The starting design is a 70-residue minibinder that lays its first two strands, neighbouring loops and part of its first helix against an acyl-CoA dehydrogenase family protein from Streptomyces. All structures and binding changes described here are computational predictions, not observations.

Target sequence: MDFAFGEEDEAFRTEARSWLAGHAGSGWERRAWERVLGKAGWIGLGWGEGGYGNRTATLTQQVVWAEEYARSGAPPRSGHIGEKLLAPTLLAHGSAEQKARFLPPIASGEELWSQ

Starting binder sequence: SEEEEFRAAAAEIERIGEERGRPAVVLPLGGPGEPSFILYMKMSDDDSAVRIEFDSLEELKEFARRLAAQ

Predicted starting complex, target first:
């Protein structure tokens, strides 16, 4: 079963590719790169809701982002625990207070949670 | 109640973590075969964190007590 890419997905690709081309080659220190990503809203694409400083993206658009990120030469991501484990668990199970404390700093790249 | 005991233990762990510069969050889970609670806690000034599972409220309360004694 193939993903179907539509006009919105290709517009998203163009934006992602253009943004990555403009930023990924700047020799960022790993924490600084995460803040650059977060400032532009690229952390938390898969959370299923916005409002924490993150863009929202469909599953297809998340695939597009992964493809463009891989092609860009951008540094390996840091903070996987925060974005991919803690944040989804907070969204599913957290109180309003816990979400307000933790999701915005994860989305901004200012508070990394790593293995 | 158990709910009140959970909230007190979780709040204690979270408060201590924040005071020590080690942000912490305790979350209830509850599905079959899942742990009852999970803790994410920063371990140092760098990005390092741990994920700790608890199978019972008593385990969570014991962790809170040990943490407070440090």
């Amino acid at each position: 079963m193939d993903f179907a890419f539509g006009e919105e997905d290709e517009a998203f690709r163009t934006e992602a590719r253009s943004w990555l081309a403009g930023h990924a080659g700047s020799g960022w220190e790993r924490r600084a790169w995460e803040r650059v990503l977060g400032k532009a809203g690229w952390i938390g694409l898969g959370w299923g809701e916005g409002g924490y400083g993150n863009r929202t993206a469909t599953l297809t658009q998340q695939v597009v982002w992964a493809e463009e990120y891989a092609r860009s030469g951008a540094p390996p991501r840091s903070g996987h625990i925060g974005e991919k484990l803690l944040a989804p668990t907070l969204l599913a199970h957290g109180s309003a207070e816990q979400k307000a404390r933790f999701l915005p700093p994860i989305a901004s790249g200012e508070e990394l949670w790593s293995q | 109640s158990e709910e009140e005991e959970f909230r007190a233990a979780a709040a204690e762990i979270e408060r201590i973590g924040e005071e020590r510069g080690r942000p912490a969050v305790v979350l209830p889970l509850g599905g079959p075969g899942e742990p009852s609670f999970i803790l994410y806690m920063k371990m140092s000034d760098d990005d390092s964190a741990v994920r700790i599972e608890f199978d019972s409220l008593e385990e969570l309360k014991e962790f809170a007590r040990r943490l407070a004694a440090q």

Binder Val25, Leu27 and Tyr40 cover a hydrophobic patch that includes target Ile81, Leu86, Leu90 and Phe102, while binder Pro23, Tyr40, Lys42 and Ala49 surround target Trp113. Binder Glu14 hydrogen-bonds to target Gln98, Glu18 forms a salt bridge with target Arg101, and Asp47 pairs with target Arg30 and Arg31. This design is the initial reference, and a mutant replaces the reference only if it scores higher.

Y40V+D47E is expected to reduce affinity. On the second strand, Val40 keeps target Leu86 and Trp113 but no longer reaches Ile81. In the following loop, Glu47 preserves the salt bridges to target Arg30 and Arg31 and adds a hydrogen bond to Ser114, so the smaller side chain at 40 is the likelier cause.

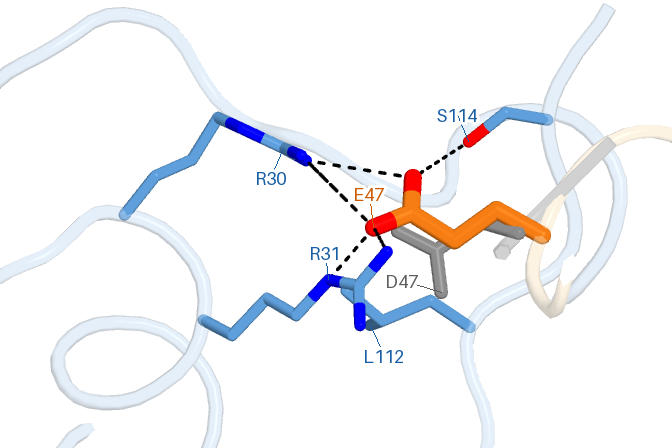
D47E beside target Arg30, Arg31, Leu112 and Ser114, with the old side chain gray, the new one orange and target residues blue. Each close-up shows one of several predicted models, with close polar atoms joined by dashes; some don't hold up in repeat predictions, and the text doesn't count them.

With P23V+V26Q, predicted affinity falls sharply, and no reliable binding mode emerges. In the reference, the loop residue Pro23 rests on target Trp113, and Val26 in the first strand makes a backbone hydrogen bond to target Gln98. Losing proline's rigidity and valine's strand preference may unsettle this segment.

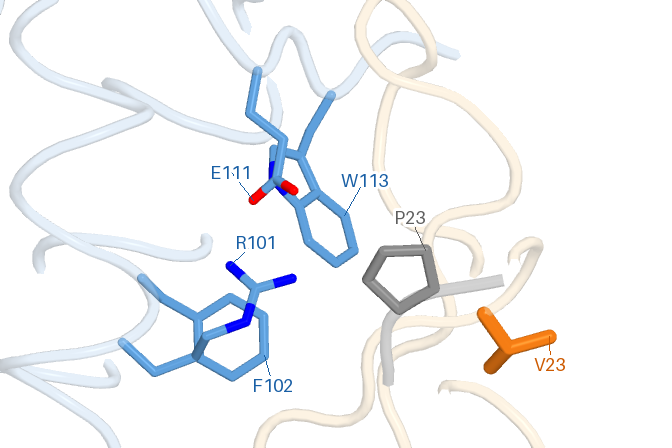
P23V, overlaid on the reference pose, near target Arg101, Phe102, Glu111 and Trp113.

P23F+A49T scores below the reference. Both larger loop residues keep target Trp113, with Phe23 also reaching Glu111 and Thr49 reaching Ile81. However, the hydrogen bonds from binder Pro28 to target His93 and from binder Lys42 to the target Leu112 backbone disappear, suggesting that the added bulk shifts the fit.

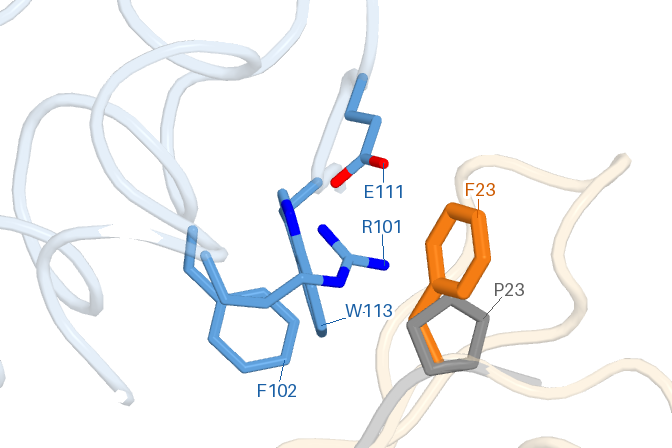
P23F with target Arg101, Phe102, Glu111 and Trp113.

P23I+P28Q is predicted to bind much more weakly, and its placement is uncertain. It removes both the proline against target Trp113 and the first-strand proline whose backbone bonds to target His93. Greater flexibility could be responsible.

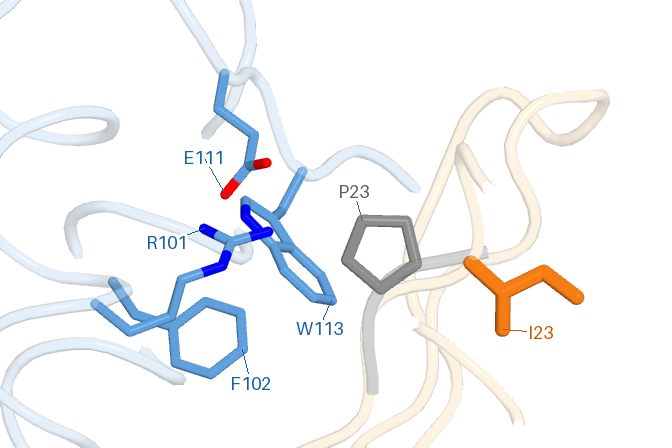
P23I, superimposed on the reference pose, beside target Arg101, Phe102, Glu111 and Trp113.

For K42P+A49E, predicted binding is far weaker, with no dependable complex. Both original loop residues lie against target Trp113. Proline probably cannot reproduce the hydrogen bond from Lys42 to the target Leu112 backbone, and Glu49 would bring a charge into nonpolar surroundings.

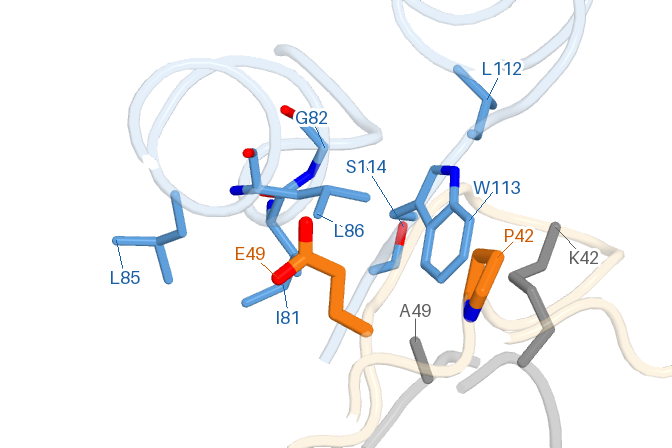
K42P+A49E, placed in the reference pose, with target Ile81, Leu86, Leu112, Trp113 and Ser114.

E18R+A49Y is expected to reduce affinity greatly, and the model cannot place it with confidence. Arg18 would face target Arg101 with a like charge where the first helix had a salt bridge. Tyrosine may also be too large where Ala49 sits against target Trp113 and bonds, backbone to backbone, with Ser114.

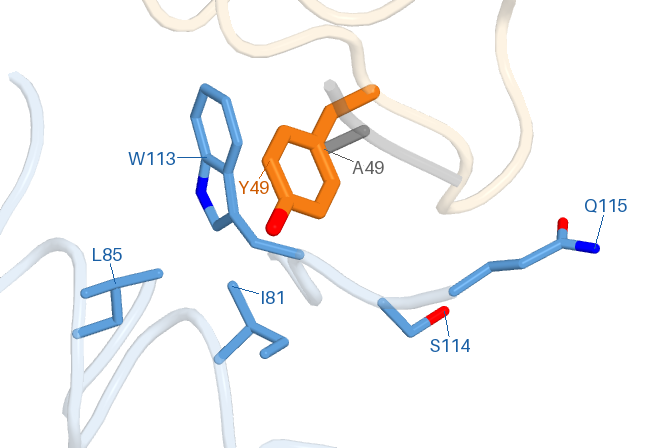
A49Y among target Ile81, Leu85, Trp113, Ser114 and Gln115.

K42P+M43A+D47E+A69S scores far below the reference and has no trustworthy pose. Binder Met43 and Ala69 make no lasting target contact, and Glu47 has already proved able to keep its salt bridges. Suspicion therefore falls on Pro42, which may distort the loop beside target Leu112 and Trp113.

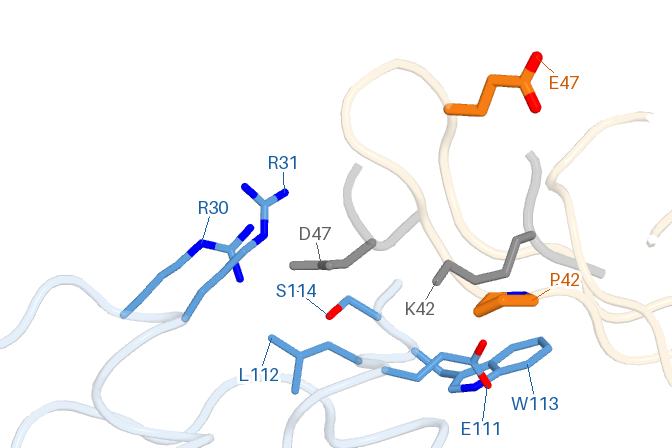
D47E and K42P, overlaid on the reference pose, near target Arg30, Arg31, Leu112 and Trp113.

Predicted affinity falls steeply for Y40M+K42A. Met40 loses target Ile81, and Ala42 still touches target Trp113 but gives up the hydrogen bond to Leu112. Binder Asp47 also loses contact with Leu112, and the bond from binder Pro28 to target His93 goes. The ring and the long lysine may together hold this region in place.

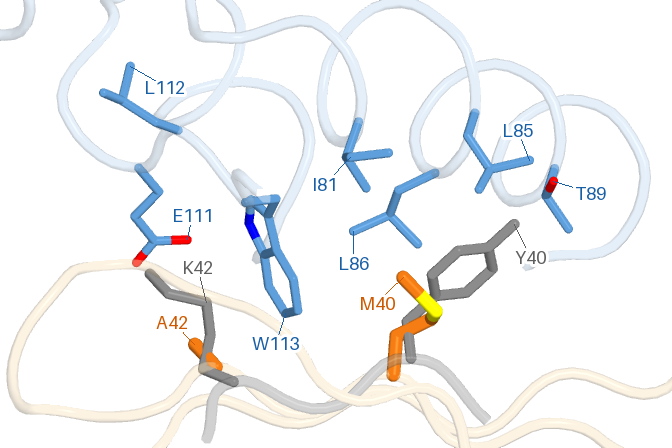
Y40M+K42A with target Ile81, Leu86, Leu112 and Trp113.

I38Y+Y40E is predicted to bind far more weakly. Tyr38 gives the second strand a new contact with target Thr89, but Glu40 retains only Leu86, losing Ile81 and Trp113. A carboxylate is costly to bury on a hydrophobic patch, which probably outweighs the added contact.

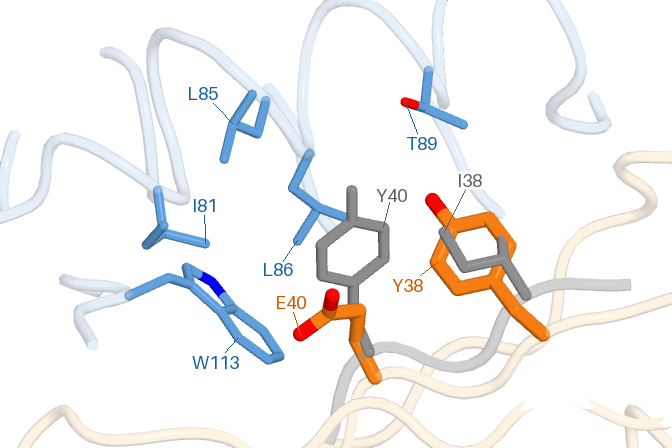
I38Y+Y40E facing target Ile81, Leu85, Leu86, Thr89 and Trp113.

F6Y+R51P is expected to enhance affinity and becomes the reference. Neither position 6 in the first helix nor position 51 in a loop holds a steady target contact before or after, so the contacts do not explain the gain. Pro51 might stiffen the loop that follows binder Ala49.

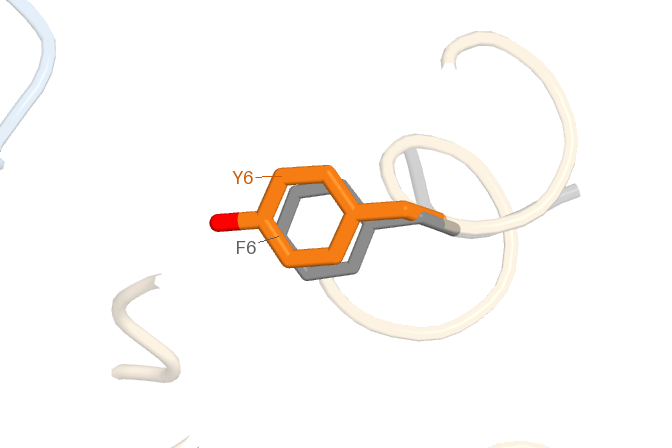
F6Y, with no target residue near enough to be drawn.

With Y40F+L67F added, predicted affinity rises, and both mutations are carried forward. In the reference, Tyr40 lies against target Ile81, Leu85, Leu86 and Trp113. Phe40 keeps these and adds Thr89, although binder Pro28 loses its hydrogen bond to target His93. A ring without the hydroxyl plausibly suits this nonpolar surface better, but Phe67, away from the target in the second helix, could also contribute.

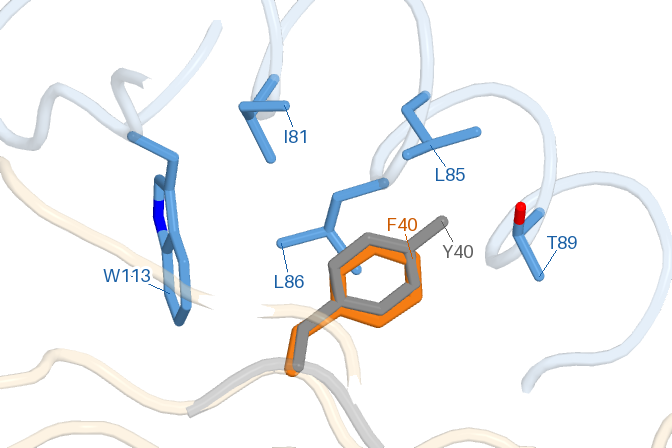
Y40F against target Ile81, Leu85, Leu86, Thr89 and Trp113.

Y6F+A9V+D45E+D47E leaves predicted affinity essentially unchanged and is not kept. Binder positions 6, 9 and 45 have little or no contact with the target. Glu47 holds target Arg30 and Arg31 and adds a hydrogen bond to Ser114, so either acid appears to serve here.

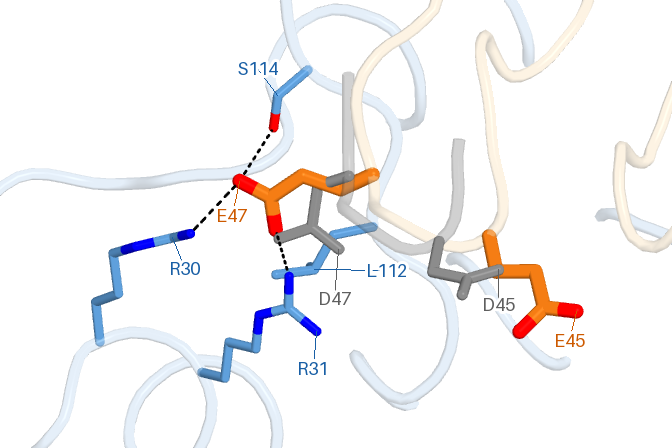
D45E and D47E near target Arg30, Arg31, Leu112 and Ser114.

Predicted binding is much weaker for R20S+F40M+M41P+D47E, which finds no convincing position on the target. Binder Arg20 has no stable contact, and Met41 only grazes target Trp113. The likelier causes are the loss of the Phe40 ring from the hydrophobic patch and the proline at 41, which can break a strand's hydrogen bonding.

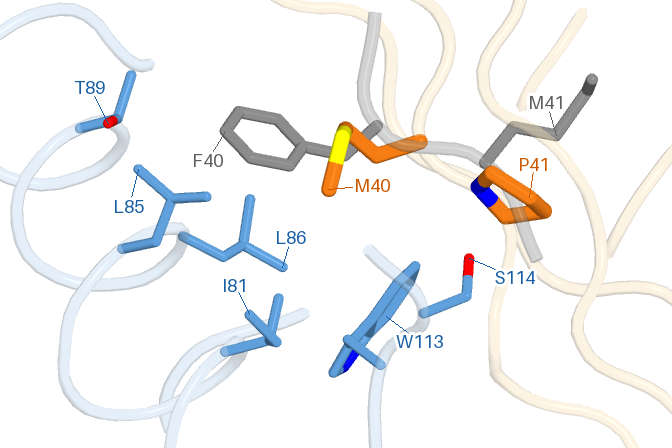
F40M and M41P with target Ile81, Leu85, Leu86, Thr89 and Trp113.

L27A+D47E+S48A+F67N scores about level with the reference, which stays. Ala27 retains only a trace of the first-strand leucine's contact with target Thr89 and Leu90, and Glu47 loses the salt bridges and the backbone bond to target Ser114. Binder positions 48 and 67 have little or no contact either way. A new salt bridge from binder Asp46 to target Arg31 may partly compensate.

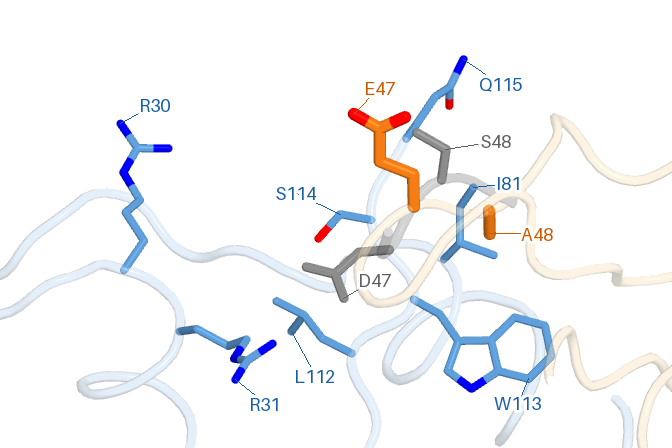
D47E and S48A beside target Arg30, Arg31, Leu112, Ser114 and Gln115.

E2A+I16L+F37Y+E62D is predicted to bind more tightly and becomes the reference. Positions 2 and 16 lie in the binder's first helix, 37 in its second strand and 62 in its second helix, and none touches the target consistently. The contacts offer no explanation, though an effect on the binder's own fold is possible.

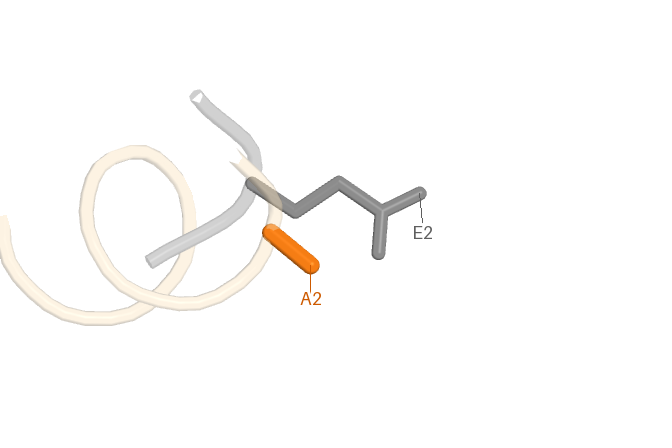
E2A, which has no target residue within drawing distance.

For E18K+D47E, predicted affinity falls. Lys18 only brushes target Arg101, where glutamate made a salt bridge. Glu47 adds a salt bridge to target Arg30, which Asp47 no longer makes in this reference, and binder Lys42 gains one to target Glu111. The charge reversal at 18 probably outweighs these additions.

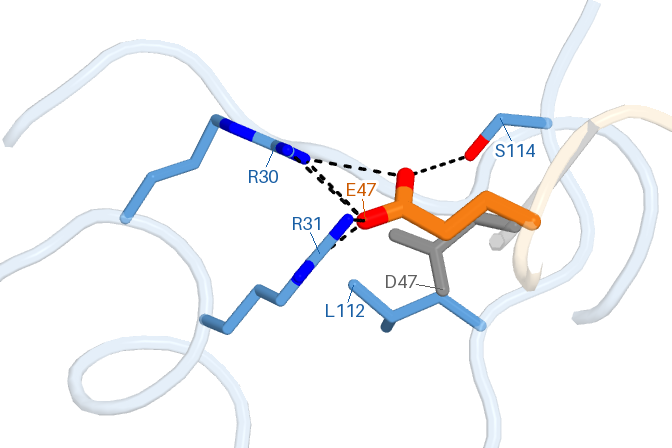
D47E with target Arg30, Arg31, Leu112 and Ser114.

Y6T+R7S+E18R+A24M scores well below the reference. Arg18 loses target Arg101, and binder positions 6 and 7 give up faint contacts with target Gln98 and Ser95, respectively. Met24 in the first strand, like the alanine before it, only skims target Phe102 and Trp113. The missing salt bridge is again a plausible cause, though it is not isolated.

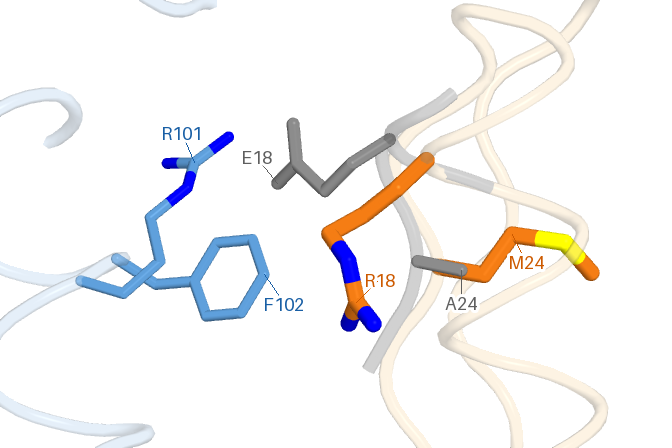
E18R and A24M near target Arg101 and Phe102.

A24M+D47W is expected to reduce affinity severely, and no pose can be assigned with confidence. Tryptophan cannot replace the salt bridge from binder Asp47 to target Arg31, and it may crowd the loop where it meets target Leu112 and Ser114. Met24 could add to the loss.

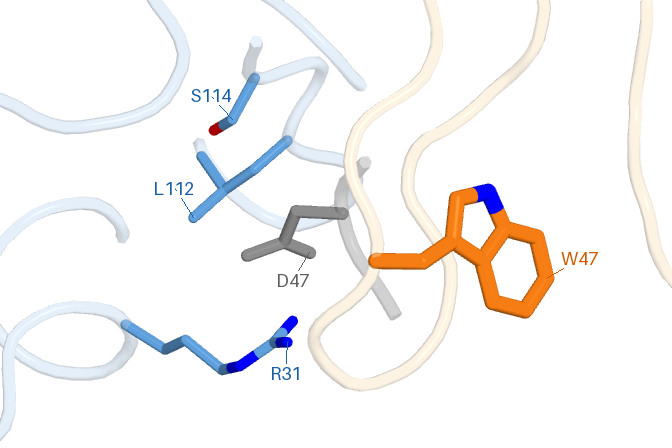
D47W, superimposed on the reference pose, beside target Arg31, Leu112 and Ser114.

With A24Y+D47Y, predicted binding is far weaker and the binding mode is unresolved. Another uncharged aromatic replaces the acid facing target Arg31, while Tyr24 adds bulk near target Phe102 and Trp113. Either could disrupt the fit.

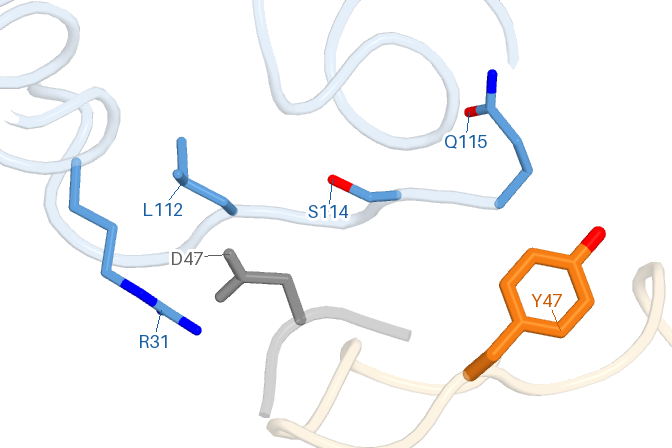
D47Y, placed in the reference pose, with target Arg31, Leu112, Ser114 and Gln115.

The best design carries E2A+F6Y+I16L+F37Y+Y40F+R51P+E62D+L67F. It is predicted to bind far more tightly than the starting design, with a confidently modelled interface. Of its mutations, only Y40F changes a residue in steady contact with the target.

Best binder sequence: SAEEEYRAAAAEIERLGEERGRPAVVLPLGGPGEPSYILFMKMSDDDSAVPIEFDSLEELKDFARRFAAQ

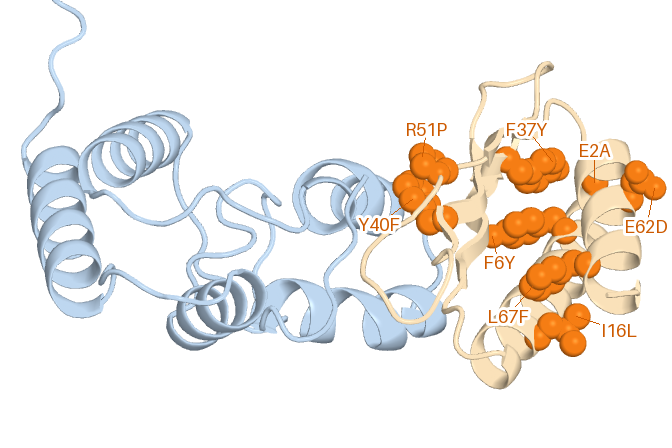
The whole final complex, with the target pale blue, the binder pale orange and side chains that differ from the start shown as orange spheres.

The predictions favor a binder that covers the target's hydrophobic patch with a nonpolar aromatic ring at position 40, against Ile81, Leu85, Leu86, Thr89 and Trp113. Binder Val25 and Leu27 extend that cover, although alanine at 27 is tolerated in one combination. Around target Trp113, the preferred binder residues are a rigid Pro23, a small Ala49, and Lys42 with its hydrogen bond to the target Leu112 backbone. At the edges, the predictions favor Glu18 opposite target Arg101 and an acid at 47 opposite target Arg31, while binder Glu14 keeps its bond to target Gln98.

Because mutations are tested in groups, these preferences are inferences. On that basis, the changes to avoid are a smaller, flexible or charged residue at 40, a positive charge at 18, proline at 41 or 42, replacement of Pro23, and added bulk at 24 or 49 or an aromatic at 47.